A phenylalanine on a β-strand is the landmark of this site on bacterial 2-C-methyl-D-erythritol 2,4-cyclodiphosphate synthase, the target of a 93-residue minibinder. All structures and binding effects below are model predictions, and experiments might show otherwise.

Target: MSTRVGTGFDLHRLVEGRPCILGGVELPHPSGPAGHSDGDAVLHAVADALLGAAGLDDLGTLFPDTDERWRGADSRALLTEVVRRVGAAGWRPINVDVVIATEGPRIAPHRAAMRAKMAELLGLAVDAVNVKGKSLEGLGALAGGSGVAVQAVCLLER

Starting binder, the first lead: GGPLISERQYERALRKAIQISEEDVDNPEFSPEIMIVFLMWVRAQAMAYGDTETAQAAQDAIEEFKKTGKHREGLKRLLEQMLKALKEILARQ

Structure prediction before any mutation:
């Protein structure tokens, strides 16, 4: 039995009028993550953690903007392919833990839906996937733009 | 012994940090609180690998941001240092 830990990080600014899709779930919010895809920073961070633990290339190398198979694909499809490649390398996910830092939508009301969607995509029981929203109150209330930062950690075994 | 993360893991973190820095350095709408989270993450990765120069640049950016409320100059200097660090890693491969 061999195990590996992986970490992932992603950050997107929030743009007015874009859908707010996080963890594979659309949240009611007037702005959503920027990007050419749906901008799902949660699924991107999870995918990056899995790739890192498996010793595979990063998302940008595996899914370049120039590859028409993945142009415009939603992040759920990208994560599904990452899971397939991690499995082909002989690894399987054990658990995933996610922290979402944002001034945008509250995460707590949507936590259960995100956990369920990610568990489905990862082939895990729901209790093996955790999602936590972190308040930024200790940093002060500031006017202006908003963003979402996500850190993910995973454990793989082989 | 050795670093807490491998050179490959650190290269991955640098590429992600560079991407974020290049996309957001000029964005006046970037959240101050999210910027601090990002800078702390960069510092942690650099410390885990033992890249003390990049760790210090990230710390300097954090302190400048706390003092001035502005991220652009500190993030630009951090970006320059991260590009230098990445170049050094790639030169060894």
């Amino acid at each position: 039995m061999s195990t590996r830990v992986g970490t992932g990080f992603d950050l997107h600014r929030l743009v007015e009028g874009r859908p707010c899709i996080l963890g594979g779930v659309e949240l009611p919010h007037p702005s959503g993550p920027a990007g050419h895809s749906d901008g799902d920073a949660v699924l991107h961070a999870v995918a990056d953690a899995l790739l890192g633990a498996a010793g595979l290339d990063d998302l940008g190398t595996l899914f370049p903007d120039t590859d028409e198979r993945w142009r415009g694909a939603d992040s759920r499809a990208l994560l599904t392919e990452v899971v397939r490649r991690v499995g082909a390398a002989g690894w399987r996910p054990i658990n995933v833990d996610v922290v979402i830092a944002t001034e945008g939508p509250r995460i707590a009301p949507h936590r259960a839906a995100m956990r369920a969607k990610m568990a489905e995509l990862l082939g895990l029981a729901v209790d093996a996937v955790n999602v936590k929203g972190k308040s930024l109150e200790g940093l002060g209330a500031l006017a202006g733009g908003s963003g979402v930062a996500v850190q993910a950690v995973c454990l793989l075994e082989r | 012994g050795g670093p807490l993360i491998s050179e490959r893991q650190y290269e991955r973190a640098l590429r992600k940090a560079i991407q974020i820095s290049e996309e957001d350095v000029d964005n006046p709408e970037f959240s101050p609180e999210i910027m601090i989270v990002f800078l702390m993450w960069v510092r942690a990765q650099a410390m885990a690998y033992g890249d003390t120069e990049t760790a210090q640049a990230a710390q300097d950016a954090i302190e400048e941001f706390k003092k001035t409320g502005k991220h652009r100059e500190g993030l630009k200097r951090l970006l320059e240092q991260m590009l230098k660090a990445l170049k050094e890693i790639l030169a060894r491969q």

## Mutant 1: R12G, S31D, F38Y

Binder R12, in helix 1, forms a salt bridge with target D48 and hydrogen bonds to the L56 and D57 backbone. The binder's loop residue S31 hydrogen-bonds to target E103, and its F38, in helix 2, rests on target F9 and L11. What do these mutations do to predicted affinity?

Result: They lower it, and no reliable binding arrangement emerges. Losing the arginine, putting an acid near target E103, or burying a hydroxyl could each be responsible.

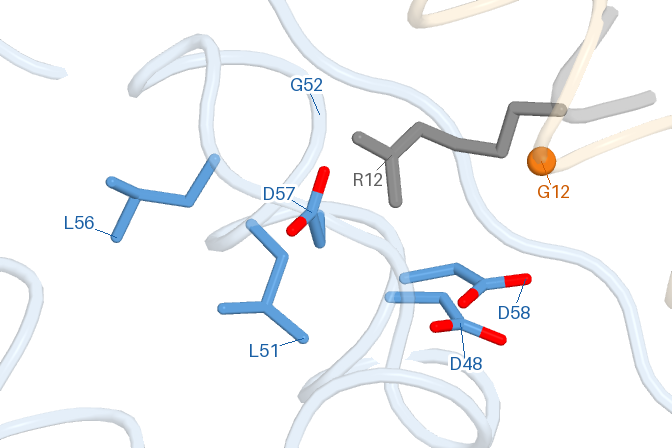
R12G near target D48, L56 and D57, with the old side chain gray, the new residue orange and target residues blue. In every panel, a dashed line is a polar contact in that particular model; a bond that most other predictions lack is treated as absent in the text.

## Mutant 2: E33A

Binder E33, in helix 2, touches target L136 and L139 and lies near the acidic E103. Is the mutant predicted to bind less well than the current lead?

Result: No, it is predicted to bind better and becomes the lead. A33 keeps target L139 and forms a backbone hydrogen bond with L142. Relief of charge repulsion probably outweighs some polar contacts lost elsewhere.

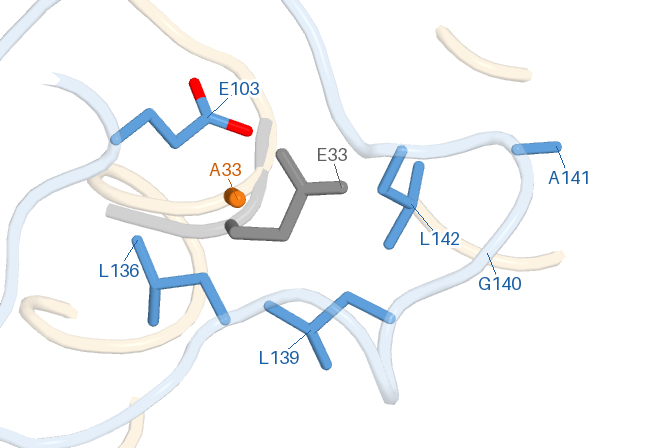
E33A near target E103, L136, L139 and L142.

## Mutant 3: A33L

Binder A33 now sits against target L139 and L142. Would leucine be a gain or a loss for modelled binding?

Result: A large loss, with the binder's placement uncertain. Although the neighbors are largely hydrophobic, the branched side chain probably fits poorly where the two backbones meet.

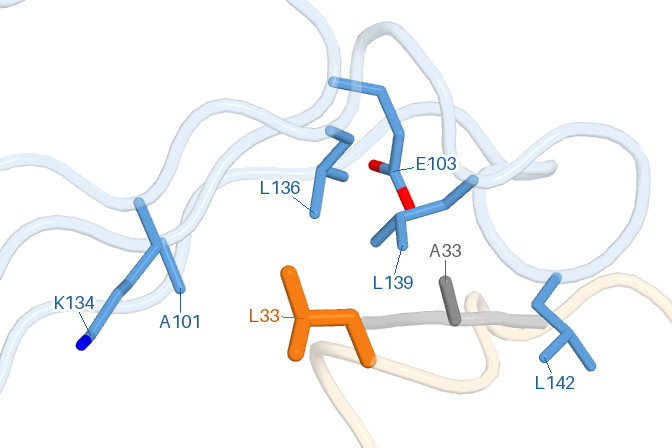
A33L near target E103, L136, L139 and L142.

## Mutant 4: Q9V, R12E, K16G

In binder helix 1, Q9 hydrogen-bonds to the backbone of target V5, while R12 and K16 pair with target D48 and D10 respectively. What happens to computed affinity when all three change?

Result: It falls sharply, leaving no convincing complex. Removing two positive charges and adding a negative one beside an acidic surface is a likely cause, though the effects cannot be separated.

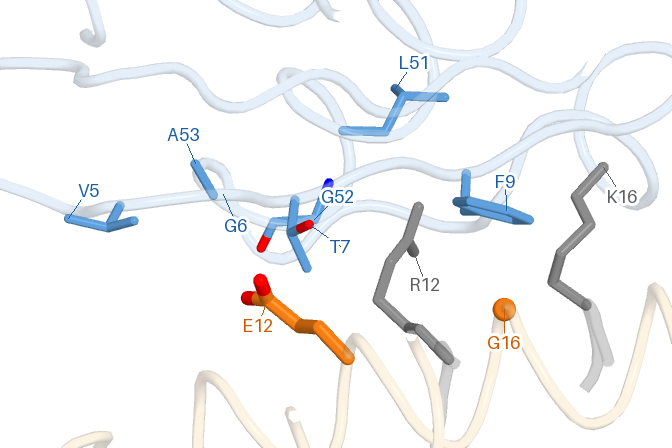
R12E and K16G with target V5, F9, L51 and G52.

## Mutant 5: N27D, W41S

Binder N27, in the loop, grazes target R13, and binder W41, in helix 2, leans on target F9. Does this mutant retain less predicted affinity than the current lead?

Result: Yes, far less, and its docking is unresolved. Serine cannot replace a broad aromatic ring, so W41S is the likelier culprit, though it is not tested alone.

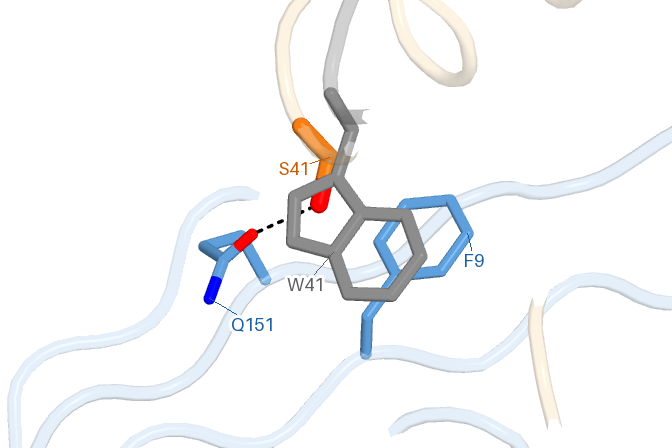
W41S near target F9 and Q151.

## Mutant 6: D24N, F65V

Binder D24, in helix 1, only brushes target L11, and binder F65, in helix 3, has no consistent target contact. What does this pair do to predicted affinity?

Result: It raises it greatly, and both mutations carry forward. N24 still brushes target L11, and V65 just reaches target L142. Elsewhere, binder F30, A33 and I34 gain contact with target G147, L142 and T102 respectively. These modest shifts do not explain so large a gain; the binder's own packing or charge may matter.

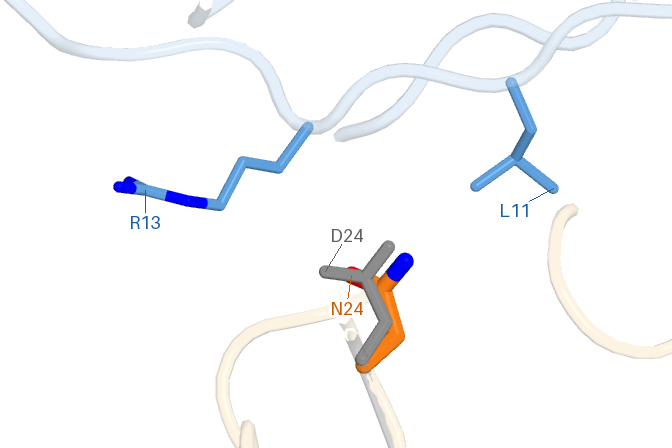
D24N near target L11 and R13.

## Mutant 7: F38L, V65A, K66Q

Binder F38 covers target F9 and L11, while V65 and K66, in binder helix 3, skim target L142. Is the mutant expected to bind less well than the current lead?

Result: Yes, less well. L38 keeps target F9 but loses L11, and nearby packing rearranges. Leucine may be too small to span both, although the helix 3 mutations could contribute.

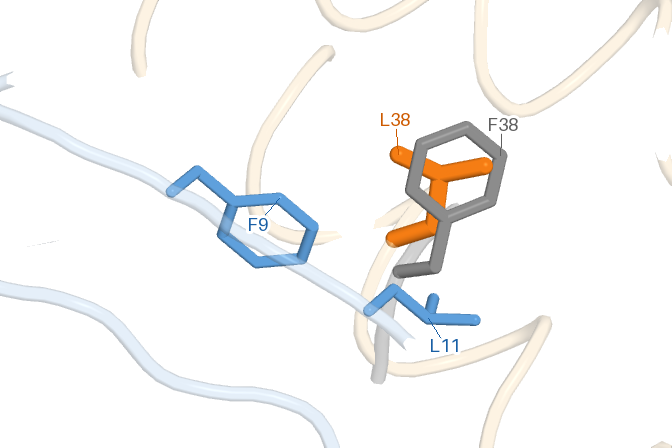
F38L near target F9 and L11.

## Mutant 8: K16E, I20L, N27S

In binder helix 1, K16 forms salt bridges with target D10 and D48, and I20 contacts target F9 and L11. Binder N27 lies at the edge of target R13. Are these mutations a gain or a loss for modelled binding?

Result: Neither, roughly, so the lead stays. E16 now faces like charges, while L20 adds contact with target D10. Either the salt bridges contribute little or the other mutations offset their loss.

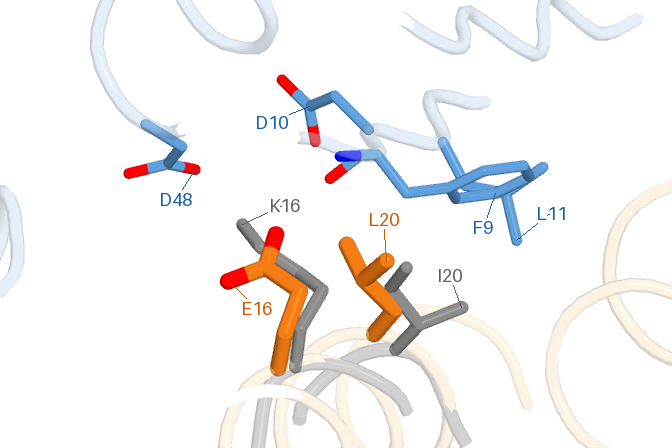
K16E and I20L near target F9, D10, L11 and D48.

## Mutant 9: F38E, K66M

Binder F38 lies across target F9 and L11, and binder K66 scarcely meets target L142. What happens to computed affinity with these replacements?

Result: It falls steeply. E38 still reaches both partners, and M66 remains peripheral. The probable cost is stripping water from a carboxylate to press it against hydrophobic side chains: a retained contact need not be a favorable one.

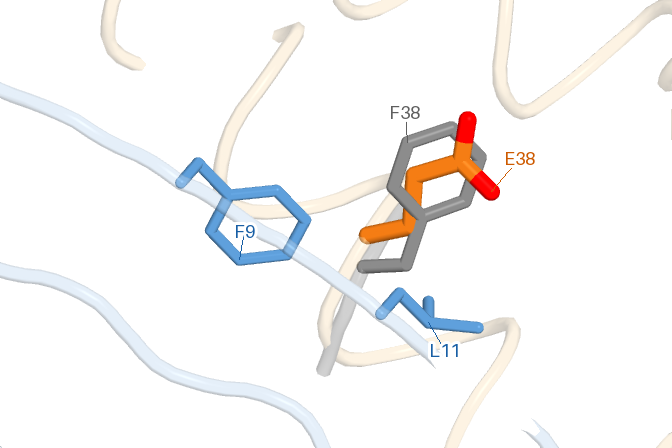
F38E near target F9 and L11.

## Mutant 10: R12L, A33F

Binder R12 now touches target G52 and D58 and hydrogen-bonds to the L56 backbone. Binder A33 nestles against target L139 and L142. Does the mutant retain less predicted affinity than the current lead?

Result: Yes, it retains less. L12 keeps only target D58, and F33 instead meets target A101, E103, S135 and L136. The ring finds room, but binder S31 loses its hydrogen bond to target E103. Lost polar contacts at either site may outweigh the new packing.

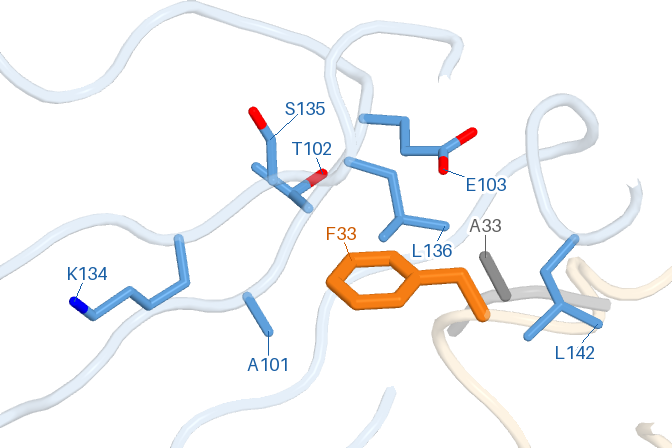
A33F near target A101, E103, S135 and L136.

## Mutant 11: A33D, W41N

Both binder residues make nonpolar contacts, A33 with target L139 and L142, and W41 with target F9. What do polar replacements do to predicted affinity?

Result: They lower it greatly. D33 hydrogen-bonds to the backbone of target G138 and G140 but puts an acid back beside E103. N41 still touches target F9, with a much smaller side chain. Both changes plausibly hurt.

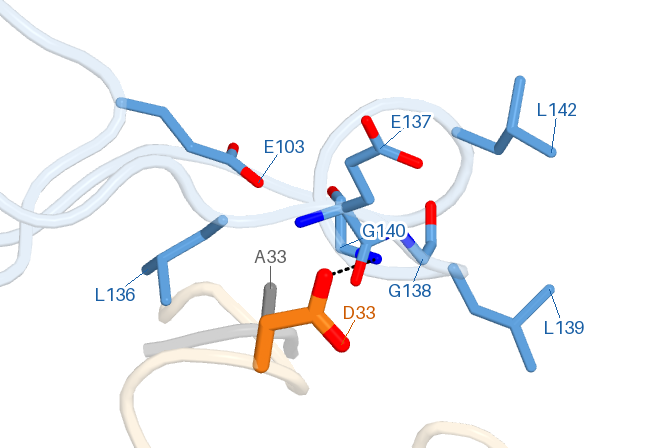
A33D near target E103, G138 and G140.

## Mutant 12: F30T, W41K, V65F

Binder F30, in the loop, contacts target L11, H12, R13 and G147. Binder W41 rests on target F9, and binder V65 grazes target L142. Is the mutant predicted to bind less well than the current lead?

Result: Yes, far less well, with no dependable placement. It removes two interface rings and reverses part of mutant 6, and any of these could contribute.

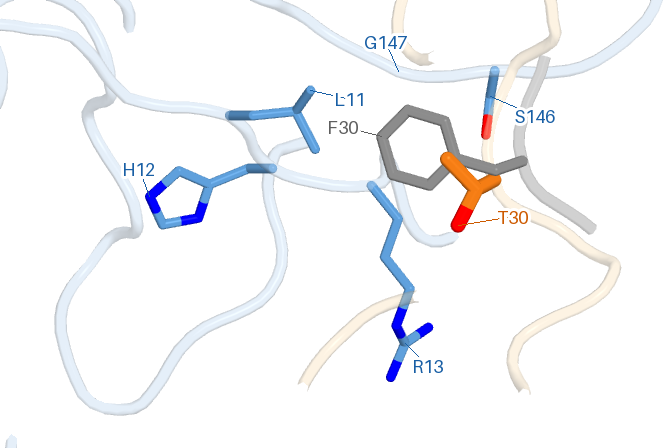
F30T, laid onto the earlier design's pose, near target L11, H12, R13 and G147.

## Mutant 13: R12E, V65E

Binder R12 reaches target G52, L56 and D58, while binder V65 is marginal to target L142. Would two glutamates be a gain or a loss for modelled binding?

Result: A loss. E12 merely brushes target G52, and E65 stays marginal. Glutamate cannot donate arginine's hydrogen bond and probably suits this acidic region poorly, though V65E may share the blame.

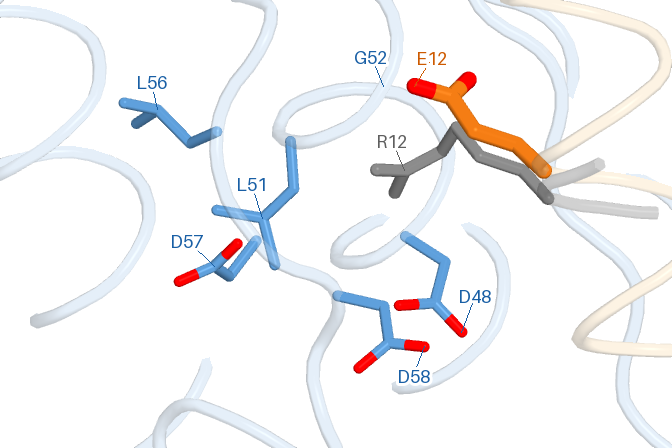
R12E near target D48, G52, L56 and D58.

## Mutant 14: R8S, N27D, F30Y

Binder R8, in helix 1, hydrogen-bonds to the backbone of target G55. In the binder loop, N27 hardly reaches target R13, and F30 lies against target L11, H12, R13 and G147. What happens to computed affinity when these three change?

Result: It rises, and this mutant becomes the lead. D27 forms a salt bridge with target R13, while Y30 keeps the ring contacts and hydrogen-bonds to that arginine's backbone. Together these probably outweigh S8 letting go of the target. N27D also appears in mutant 5, strengthening the suspicion against W41S there.

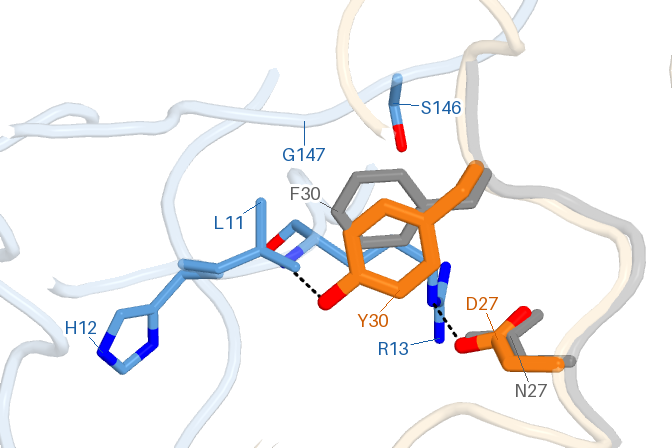
F30Y and N27D near target L11, H12, R13 and G147.

## Mutant 15: F38W

Binder F38 still spans target F9 and L11. Does the tryptophan mutant retain less predicted affinity than the current lead?

Result: No, it retains about the same, and the lead keeps F38. W38 touches the same partners, suggesting that phenylalanine already covers this patch adequately.

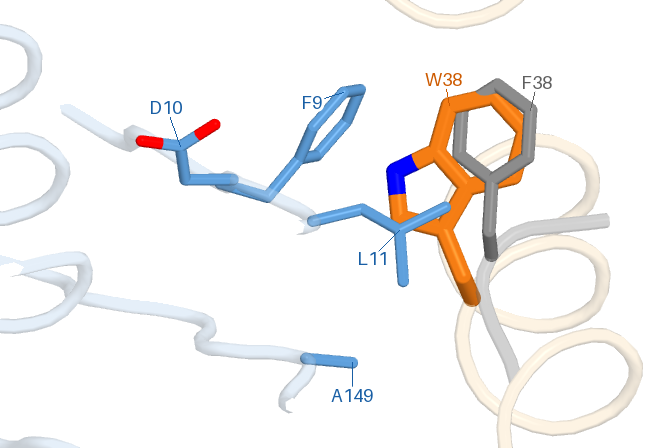
F38W near target F9, D10, L11 and A149.

## What this target wants

The best design is mutant 14, which carries R8S, D24N, N27D, F30Y, E33A and F65V and is predicted to bind far better than the start.

Final binder: GGPLISESQYERALRKAIQISEENVDDPEYSPAIMIVFLMWVRAQAMAYGDTETAQAAQDAIEEVKKTGKHREGLKRLLEQMLKALKEILARQ

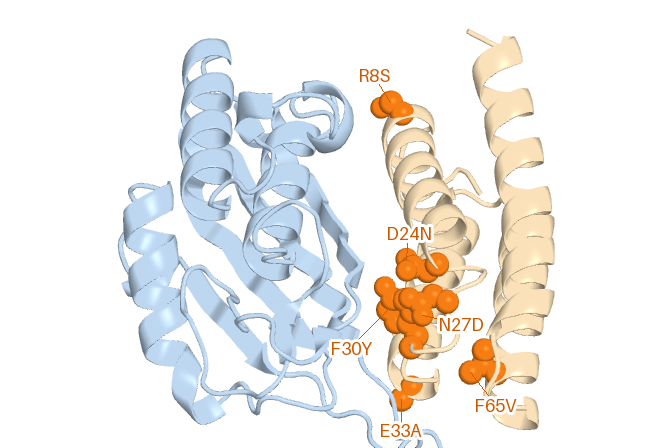
The final complex, with the target pale blue, the binder pale orange and side chains that differ from the start as orange spheres.

The predictions favor hydrophobic cover for target F9 and L11, supplied by binder I20, F38 and W41. Phenylalanine and tryptophan serve about equally at position 38. Mutants with leucine, glutamate or tyrosine there, or with polar replacements for W41, all fare worse, though each carries other mutations.

In the binder loop, the favored combination is an acid at 27 and tyrosine at 30, both engaging target R13, with S31 hydrogen-bonded to target E103. Binder I34 and V37 add nonpolar packing around target A101. Binder position 33 does best with alanine; leucine there is best avoided, as are acids that face target E103.

The predictions also favor arginine at binder position 12, near the target's acidic stretch, whereas binder R8 and K16 can be replaced in the combinations tried. Binder N24 and V65 are strongly favored as a pair despite little target contact, so positions at the margin of the interface deserve attention too.